A leucine on an exposed helix face sat in the middle of this site, with the edge of a β-strand running beside it. The target was an Lrp/AsnC family transcriptional regulator from Streptomyces umbrinus, and the binder was a 123-residue nanobody. All structures and binding outcomes here are predictions, with no measurements behind them.

Target sequence: MAVEDALKPFSRRVDPAALGYGLVAFMSLTMSQAEPESVHEGLLALPEVVEVHYTTGDADLLAHVVAMDTTDLHRITKAILAIDGVDRTSTAISLAEVIPYRPRSLLHRLANG

Starting nanobody: EVQVVESGGGLVQPGGSLRLSCAASGFTFSSSDGNMAWYRQAPGNQHERVAIIDQFGDAIYPDSVKGRFTISRDNAKNTGYLQMNSLKSEDTAVYYCARLLWDPDSFEGQWYWGQGTQVTVSS

Predicted structure:
């Protein structure tokens, strides 16, 4: 079934909601082309930005952001826009987690397949 | 529709001063909670941010201008300012104002830029 080297240890992720960050938002960021390293450093300095991806399409980055409430999200959004190189944000607030992060479903497919 | 217009550029001798103004119009919501910034670009160089100020008046400057440049804002007039003192020849550049407008209903934020004003420091 599984080869020992193919199995990685699983660890429980910390749930940001348990830390008081009950609002989840997905932000599309448009960058000016001149400052990609300053944007990475600026985003790393914001603990509420829990992951960021380069994306295809109209925006340059997609950020997964957590906040305590909408007032906190406004503060975080302004902090992101203050990073030299970030030109525009567009935000989608998560209303509900319909399907949670679940790589275990892939393990079941591989084990049964 | 959103317009950002700089003024106050010109020719000045080394050691002199200039005050740049940045007026904004054409938006339908308050800009009092948005950030303002000044950038400059000399020929052959990349844009350099020389000041940014938040809605509370807290400002950040790079070392190249710290102590010589002061950004300020007058929210009642929708106007920002850059006071430039002790000017040096290396301050010669086109200066651009940028205004951050944030829509609280959509959570969208965007910087709007002016067309630039020339500052020339030479004897």
């Amino acid at each position: 079934m599984a080869v020992e080297d193919a199995l990685k240890p699983f660890s429980r992720r910390v749930d940001p909601a348990a830390l008081g960050y009950g609002l989840v938002a997905f932000m599309s960021l448009t960058m000016s082309q001149a400052e990609p390293e300053s944007v990475h450093e600026g985003l790393l300095a914001l603990p509420e930005v829990v992951e960021v991806h380069y994306t295809t399409g109209d925006a340059d980055l997609l950020a997964h952001v957590v906040a305590m409430d909408t007032t906190d999200l406004h503060r975080i959004t302004k902090a992101i826009l203050a990073i030299d190189g970030v030109d525009r944000t567009s935000t989608a607030i998560s209303l509900a987690e319909v399907i949670p992060y679940r790589p275990r479903s892939l393990l079941h497919r591989l084990a049964n397949g | 529709e959103v317009q950002v217009v700089e003024s106050g550029g010109g020719l000045v001798q080394p050691g002199g001063s200039l005050r740049l103004s940045c007026a904004a119009s054409g938006f339908t919501f308050s800009s009092s909670d948005g950030n303002m910034a000044w950038y400059r670009q000399a020929p052959g160089n990349q844009h350099e941010r020389v000041a940014i100020i938040d809605q509370f008046g807290d400002a950040i400057y790079p070392d190249s201008v710290k102590g010589r440049f002061t950004i300020s804002r007058d929210n009642a007039k929708n106007t920002g300012y850059l006071q430039m003192n002790s000017l040096k020849s290396e301050d010669t550049a086109v200066y651009y104002c940028a205004r951050l407008l944030w829509d609280p209903d959509s959570f969208e934020g965007q910087w709007y830029w002016g067309q630039g004003t020339q500052v020339t420091v030479s004897s």

Numbering runs sequentially along each chain and follows no antibody scheme. At the start, the binder's CDR3 made backbone hydrogen bonds along the target strand at D87, T89 and T91, and laid side chains against the helix, including the central L81. CDR1 and CDR2 reached target K78 and A82, while framework residues met A82 and D84. Each variant was built from the best design so far, called the reference, and compared with it.

## S106W and G109H

In CDR3, S106 only grazed target T91, while G109 hydrogen-bonded through its backbone to target T89. What the double mutation did to predicted binding was reduce it sharply. The variant could not be placed reliably on the target. A histidine may have crowded the strand pairing, but this variant did not separate the two mutations. Both were dropped.

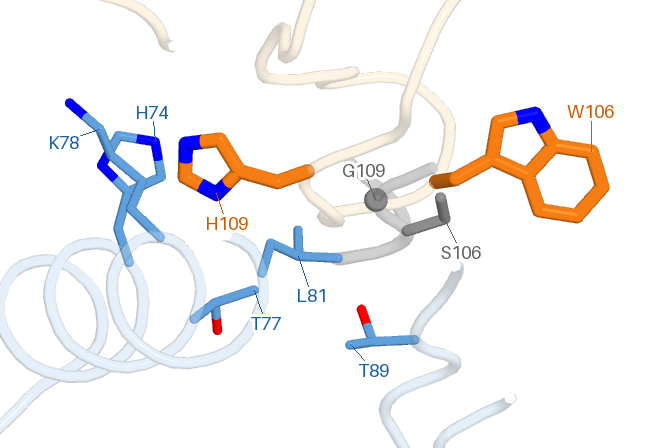
G109H and S106W, with old side chains in gray, new ones in orange, and target H74, T77, K78, L81 and T89 in blue. Throughout, dashed lines are the polar contacts of just the one model drawn; the text follows the consensus of the predictions, so the two can differ.

## S106T

This mutation added a methyl group to the binder serine that brushed target T91. S106T left predicted binding essentially unchanged. The threonine made no lasting contact with the target, suggesting that this side chain contributed little, and serine was retained.

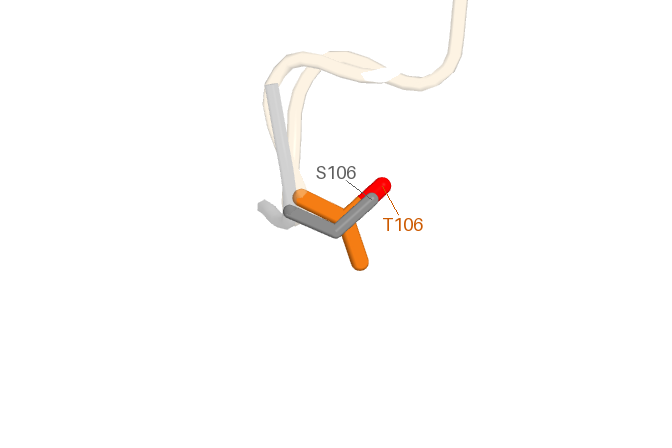
S106T, with no target residue near enough to be drawn.

## G34D and G109E

Two binder glycines became acidic: G34 in CDR1, which had no consistent target contact, and G109, which paired with target T89. Together the mutations rendered the binder less potent in the prediction. No dependable binding mode emerged. Lost backbone freedom or an awkwardly placed charge could have been responsible at either position, and neither mutation was kept.

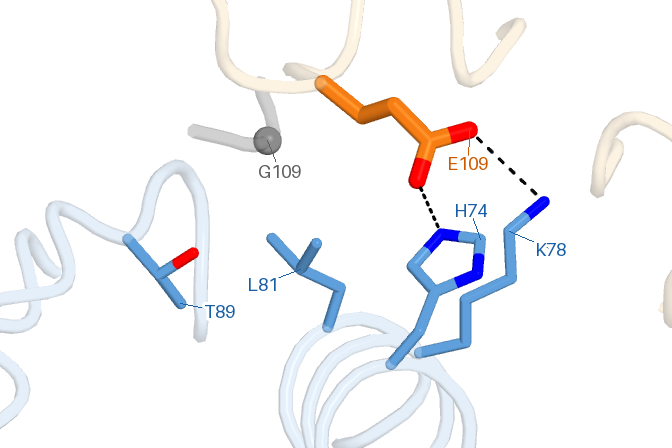
G109E with target H74, K78, L81 and T89.

## I52W and L100W

Binder I52 in CDR2 rested on target A82, and L100 in CDR3 rested on target L81. Carrying tryptophan at both positions, the binder fell far short of the reference in modelled binding. Its placement became uncertain, perhaps because one or both large rings could not fit against the helix. The pair was discarded.

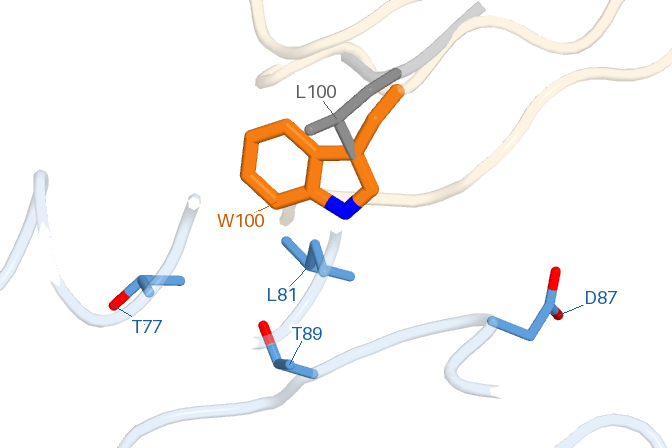
L100W with target T77, L81, D87 and T89, the variant overlaid on the earlier design's pose.

## W111R

Binder W111 lay against target L81 and D87 and hydrogen-bonded to the backbone of each. The effect of W111R on predicted binding was to reduce it. The resulting complex was too uncertain for contacts to be assigned. Arginine can donate hydrogen bonds, but its flexible, charged chain was probably a poor substitute for a flat indole beside a leucine. Tryptophan stayed.

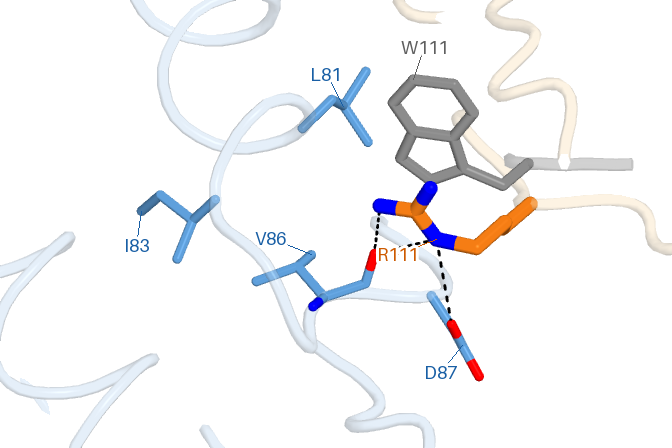
W111R with target L81, I83, V86 and D87.

## G109Q

Here the binder glycine paired with target T89 was changed on its own. G109Q greatly weakened predicted binding and was dropped. No reliable pose was found. The likely explanation was that glycine let CDR3 lie close to the strand, in a space where a side chain would compete with neighbouring residues.

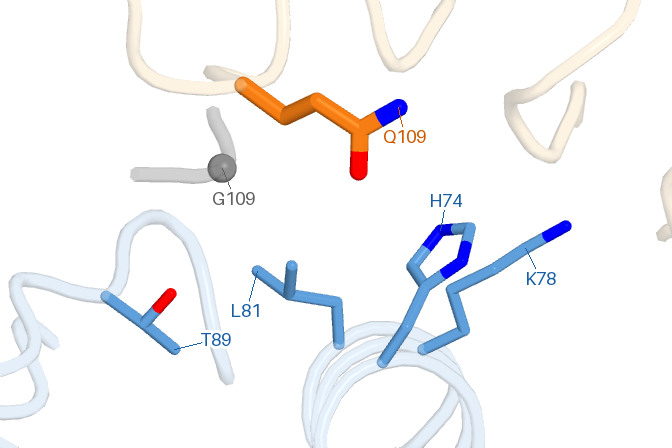
G109Q with target H74, K78, L81 and T89, the variant overlaid on the earlier design's pose.

## F107M

Binder F107 nestled among target T70, L73, T91 and I93, with a backbone hydrogen bond to T91. F107M rendered the binder neither more nor less potent, as modelled. Methionine touched only T91 and I93 but bonded backbone to backbone with T91. A flexible hydrophobic chain apparently sufficed, though with no clear gain the reference kept phenylalanine.

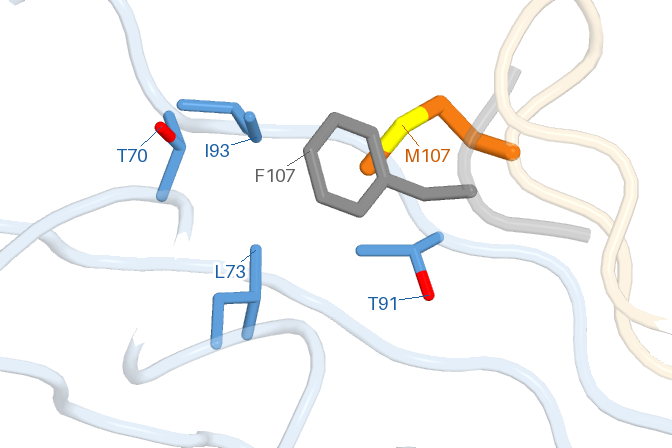
F107M with target T70, L73, T91 and I93.

## N35Q

Binder N35 in CDR1 sat just within reach of target K78 and A82, and glutamine lengthened it by one methylene. The binder carrying N35Q outperformed the reference in predicted binding and took its place. Glutamine still only skimmed the same residues, so the contacts did not explain the gain.

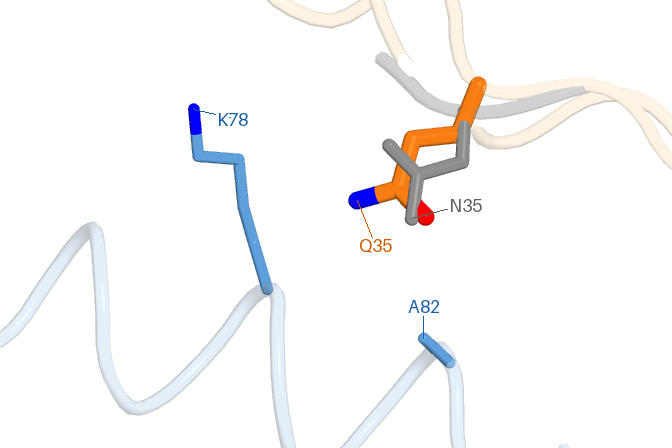
N35Q with target K78 and A82.

## Q35F

The new glutamine, in glancing contact with target K78 and A82, was next exchanged for an aromatic residue. What Q35F did to computed binding was improve it, and this variant became the reference.

The ring packed against both K78 and A82. In CDR3, W102 gained contact with target K78 and L81, and F107 with target H74. A lysine's hydrocarbon stem and an alanine's methyl offer a nonpolar surface, and covering it may have helped CDR3 settle on the helix.

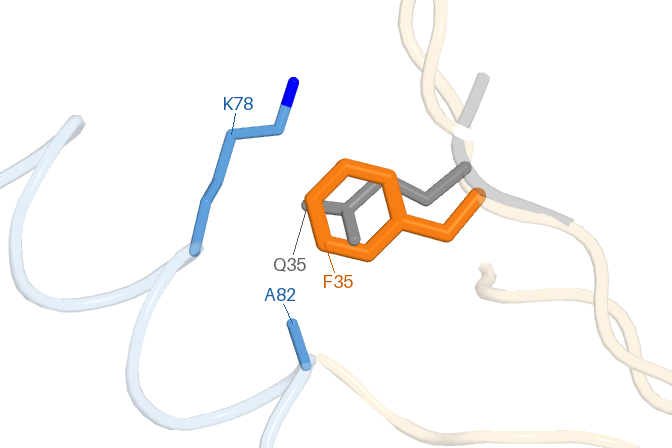
Q35F with target K78 and A82.

## G109M

Methionine replaced the binder glycine whose backbone bonded to target T89. G109M weakened predicted binding and was not kept. The backbone pairing survived and methionine reached target T77, K78 and L81, but binder W102 lost its hold on those same residues. The new side chain appeared to displace existing packing.

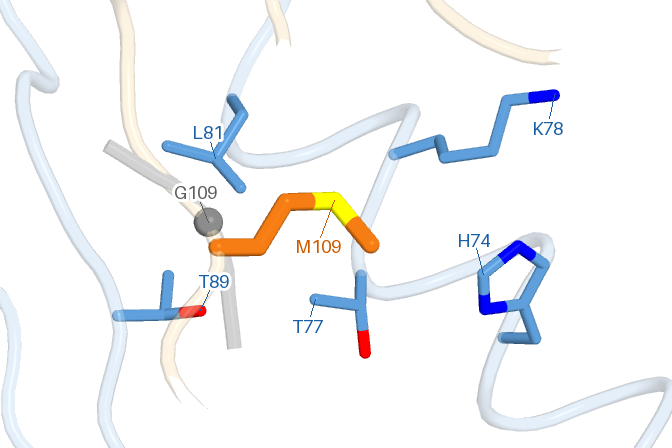
G109M with target H74, T77, K78, L81 and T89.

## Q110E and W111H

Binder Q110 leaned on target R88, while W111 bonded to the backbones of target L81 and D87 and lay against D87. The two mutations rendered the binder far less potent in the prediction, and both were dropped. No well-defined complex remained. Glutamate could in principle pair with R88, and histidine's smaller ring may have lacked tryptophan's reach, but their separate effects were unresolved.

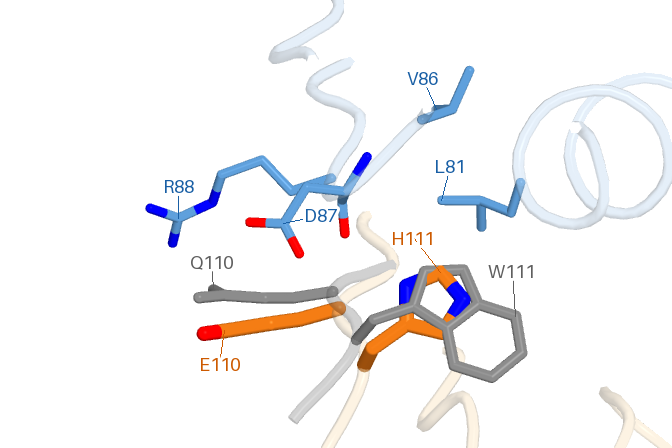
Q110E and W111H with target L81, V86, D87 and R88.

## Q110G

This mutation removed the binder side chain lying against target R88. With Q110G, the binder underperformed the reference in modelled binding, so glutamine stayed. Glycine made only faint contact with target L81, D87 and R88. Binder W111 gained a backbone hydrogen bond to R88, but W102 came away from target K78 and L81, and F107 from target H74. Lost packing and a looser loop were both plausible causes.

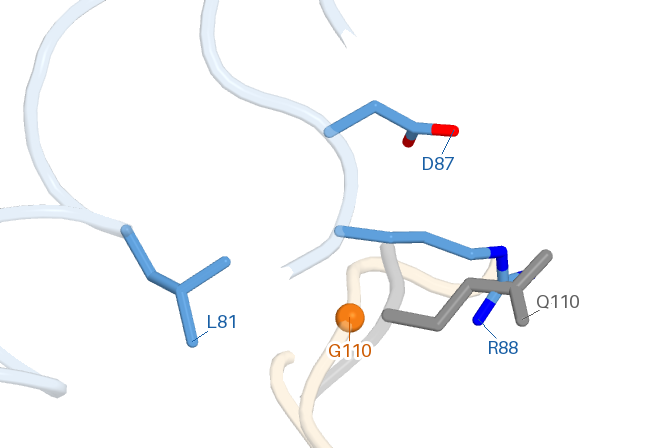
Q110G with target L81, D87 and R88.

## S106G

Binder S106, in marginal contact with target T91, was trimmed to glycine. S106G left predicted binding about where it was and was not adopted.

The glycine backbone hydrogen-bonded to target H74, and binder E108 bonded to the backbone of target T91. Binder D33 gained a hydrogen bond to H74 and traded its backbone bond to target K78 for a salt bridge, while binder F107 lost contact with H74. The added polar contacts may have gained little because they competed with water.

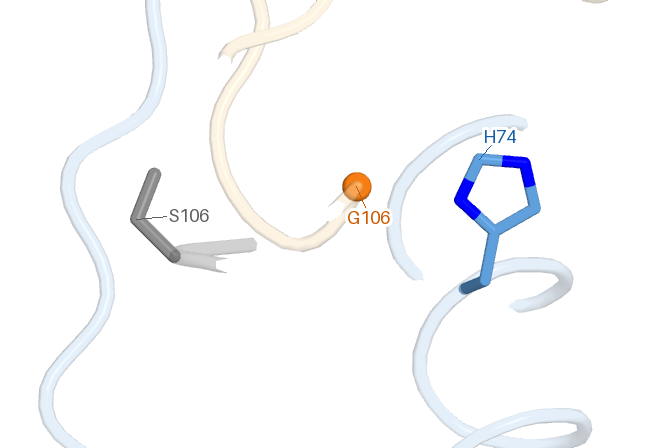
S106G with target H74, the old binder overlaid on the new pose.

## I52W

Binder I52, which sat against target A82, was now changed to tryptophan alone. I52W made the binder neither stronger nor weaker in the prediction, and isoleucine was retained. Tryptophan still covered A82, and framework Y39 gained packing against target D84. This tolerance pointed to L100W as the likelier problem in the earlier pair, although that mutation was never tested alone and the reference had since changed.

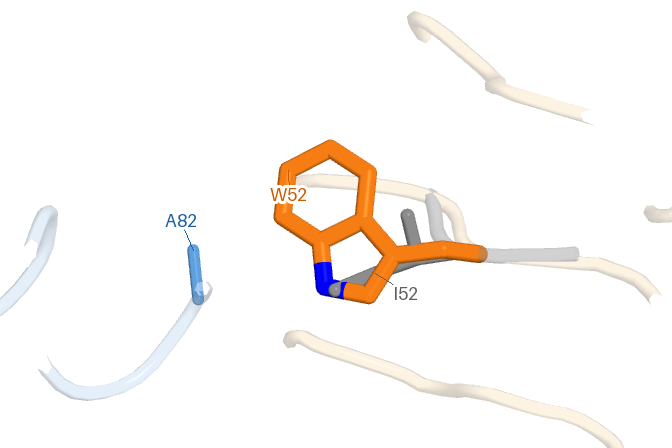
I52W with target A82.

## Q55L and E108W

In the reference, Q55 of CDR2 only brushed target K78, and E108 of CDR3 lay on target S90. The pair's effect on predicted binding was to lower it, and neither mutation was kept. Leucine found no stable contact and tryptophan merely grazed target R88 and T89, although binder F107 added a backbone bond to T89. Both mutations seemed to replace a polar group with hydrophobic surface that had little to pack against.

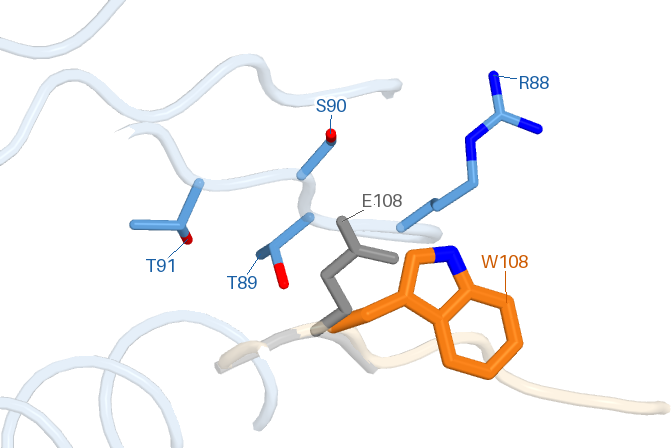
E108W with target R88, T89, S90 and T91.

## G109R

A long, positively charged side chain was placed at the binder glycine opposite target T89. G109R weakened predicted binding severely and was discarded. The binder no longer had a trustworthy placement. Since uncharged glutamine and methionine had also lost ground here, bulk or backbone geometry was a likelier cause than charge alone.

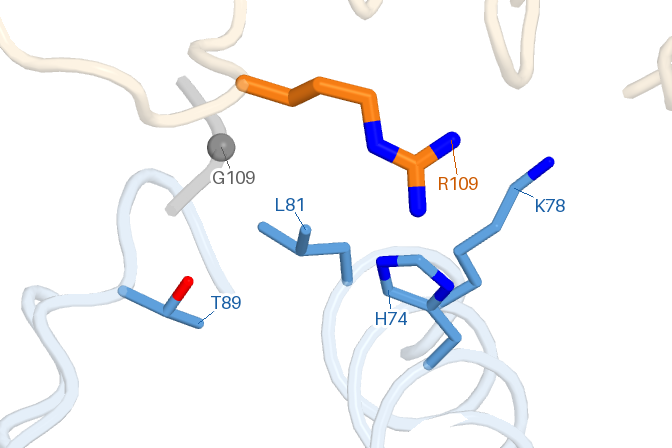
G109R with target H74, K78, L81 and T89, the variant overlaid on the earlier design's pose.

## W102Y and E108D

Binder W102 spanned target H74, T77, K78 and L81 on the helix, and E108 rested on target S90 in the strand. Together, W102Y and E108D rendered the binder far more potent in the prediction, and the variant became the reference.

Tyrosine kept all of those helix contacts and added a hydrogen bond to H74. Aspartate gave up the S90 contact and hydrogen-bonded to the backbone of target T91. The smaller side chains probably placed their polar groups better while remaining aromatic and acidic, respectively. Neither was tested alone, so the credit belongs to the pair.

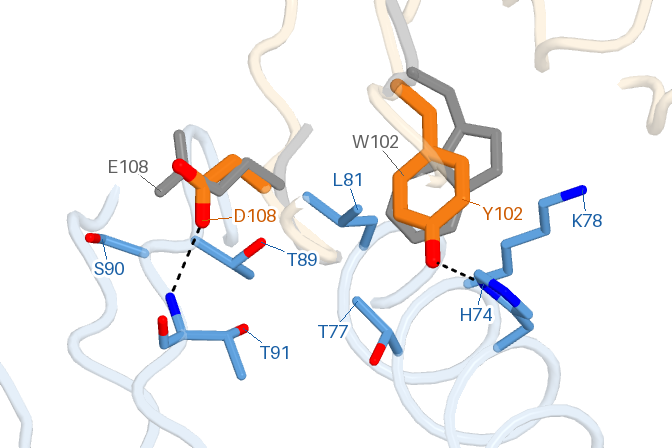
W102Y and E108D with target H74, T77, K78, L81, T89, S90 and T91.

## D108W and G109A

These mutations changed adjacent binder residues on the strand edge, where D108 bonded to the backbone of target T91 and G109 to target T89. The binder carrying both trailed the reference by a wide margin in predicted binding, and they were dropped.

Tryptophan lay on target S90 without the T91 bond. Alanine kept the T89 bonds and touched target L81, but binder Y102 lost L81, while F107 gained a backbone bond to T89. The missing aspartate bond, crowding by even a methyl group, or both could account for the loss.

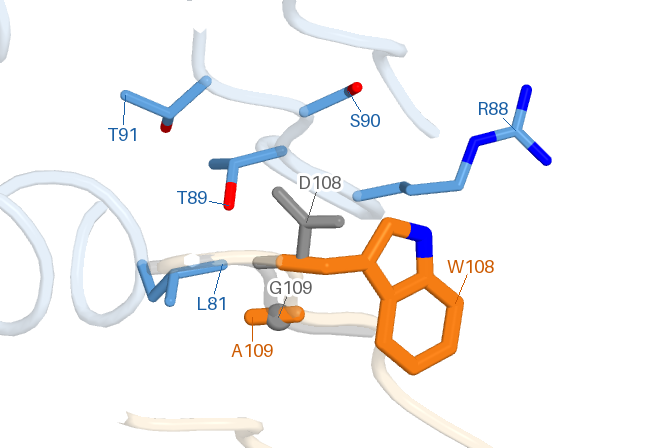
D108W and G109A with target L81, R88, T89, S90 and T91.

## The resulting design

The best design carried N35F (reached through glutamine), W102Y and E108D. Its predicted binding was far better than that of the starting nanobody, and its interface was modelled with confidence.

Final sequence: EVQVVESGGGLVQPGGSLRLSCAASGFTFSSSDGFMAWYRQAPGNQHERVAIIDQFGDAIYPDSVKGRFTISRDNAKNTGYLQMNSLKSEDTAVYYCARLLYDPDSFDGQWYWGQGTQVTVSS

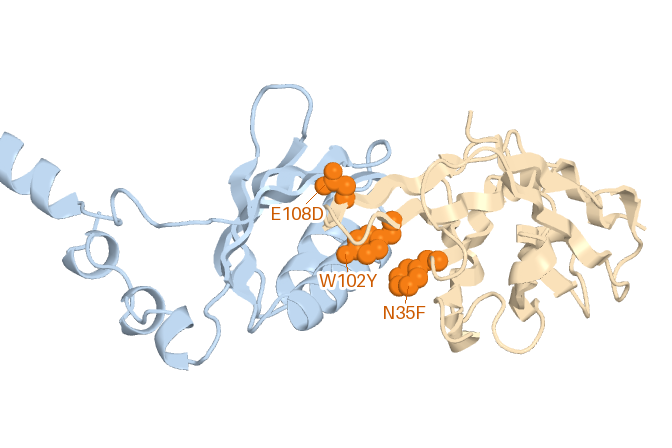
The whole final complex, with the target in pale blue, the binder in pale orange and the side chains that differ from the start as orange spheres.

The predictions favored a CDR3 that paired with the target strand while covering the neighbouring helix. Along the strand, this meant a hydrophobic residue at binder position 107 (phenylalanine or methionine), aspartate at 108 facing the backbone of target T91, glycine at 109 opposite T89, and glutamine at 110 against R88. Tryptophan at 111 completed the run, bonding to the backbones of target L81, V86 and D87.

On the helix, the predictions favored aromatic cover: phenylalanine at binder position 35 over target K78 and A82, and tyrosine at 102, introduced together with D108, bonding to target H74. Binder L100 and I52 supplied nonpolar packing on L81 and A82. Framework Y39, R49 and W113 hydrogen-bonded to target D84, A82 and D87, respectively, but were never varied.

Binder position 52 tolerated tryptophan, and 106 tolerated small replacements. The predictions argued against any side chain at 109, replacing W111 with a polar residue, and cutting Q110 back to glycine. Tryptophan at 100 or 108 also looked unfavorable, though that evidence came only from paired mutations.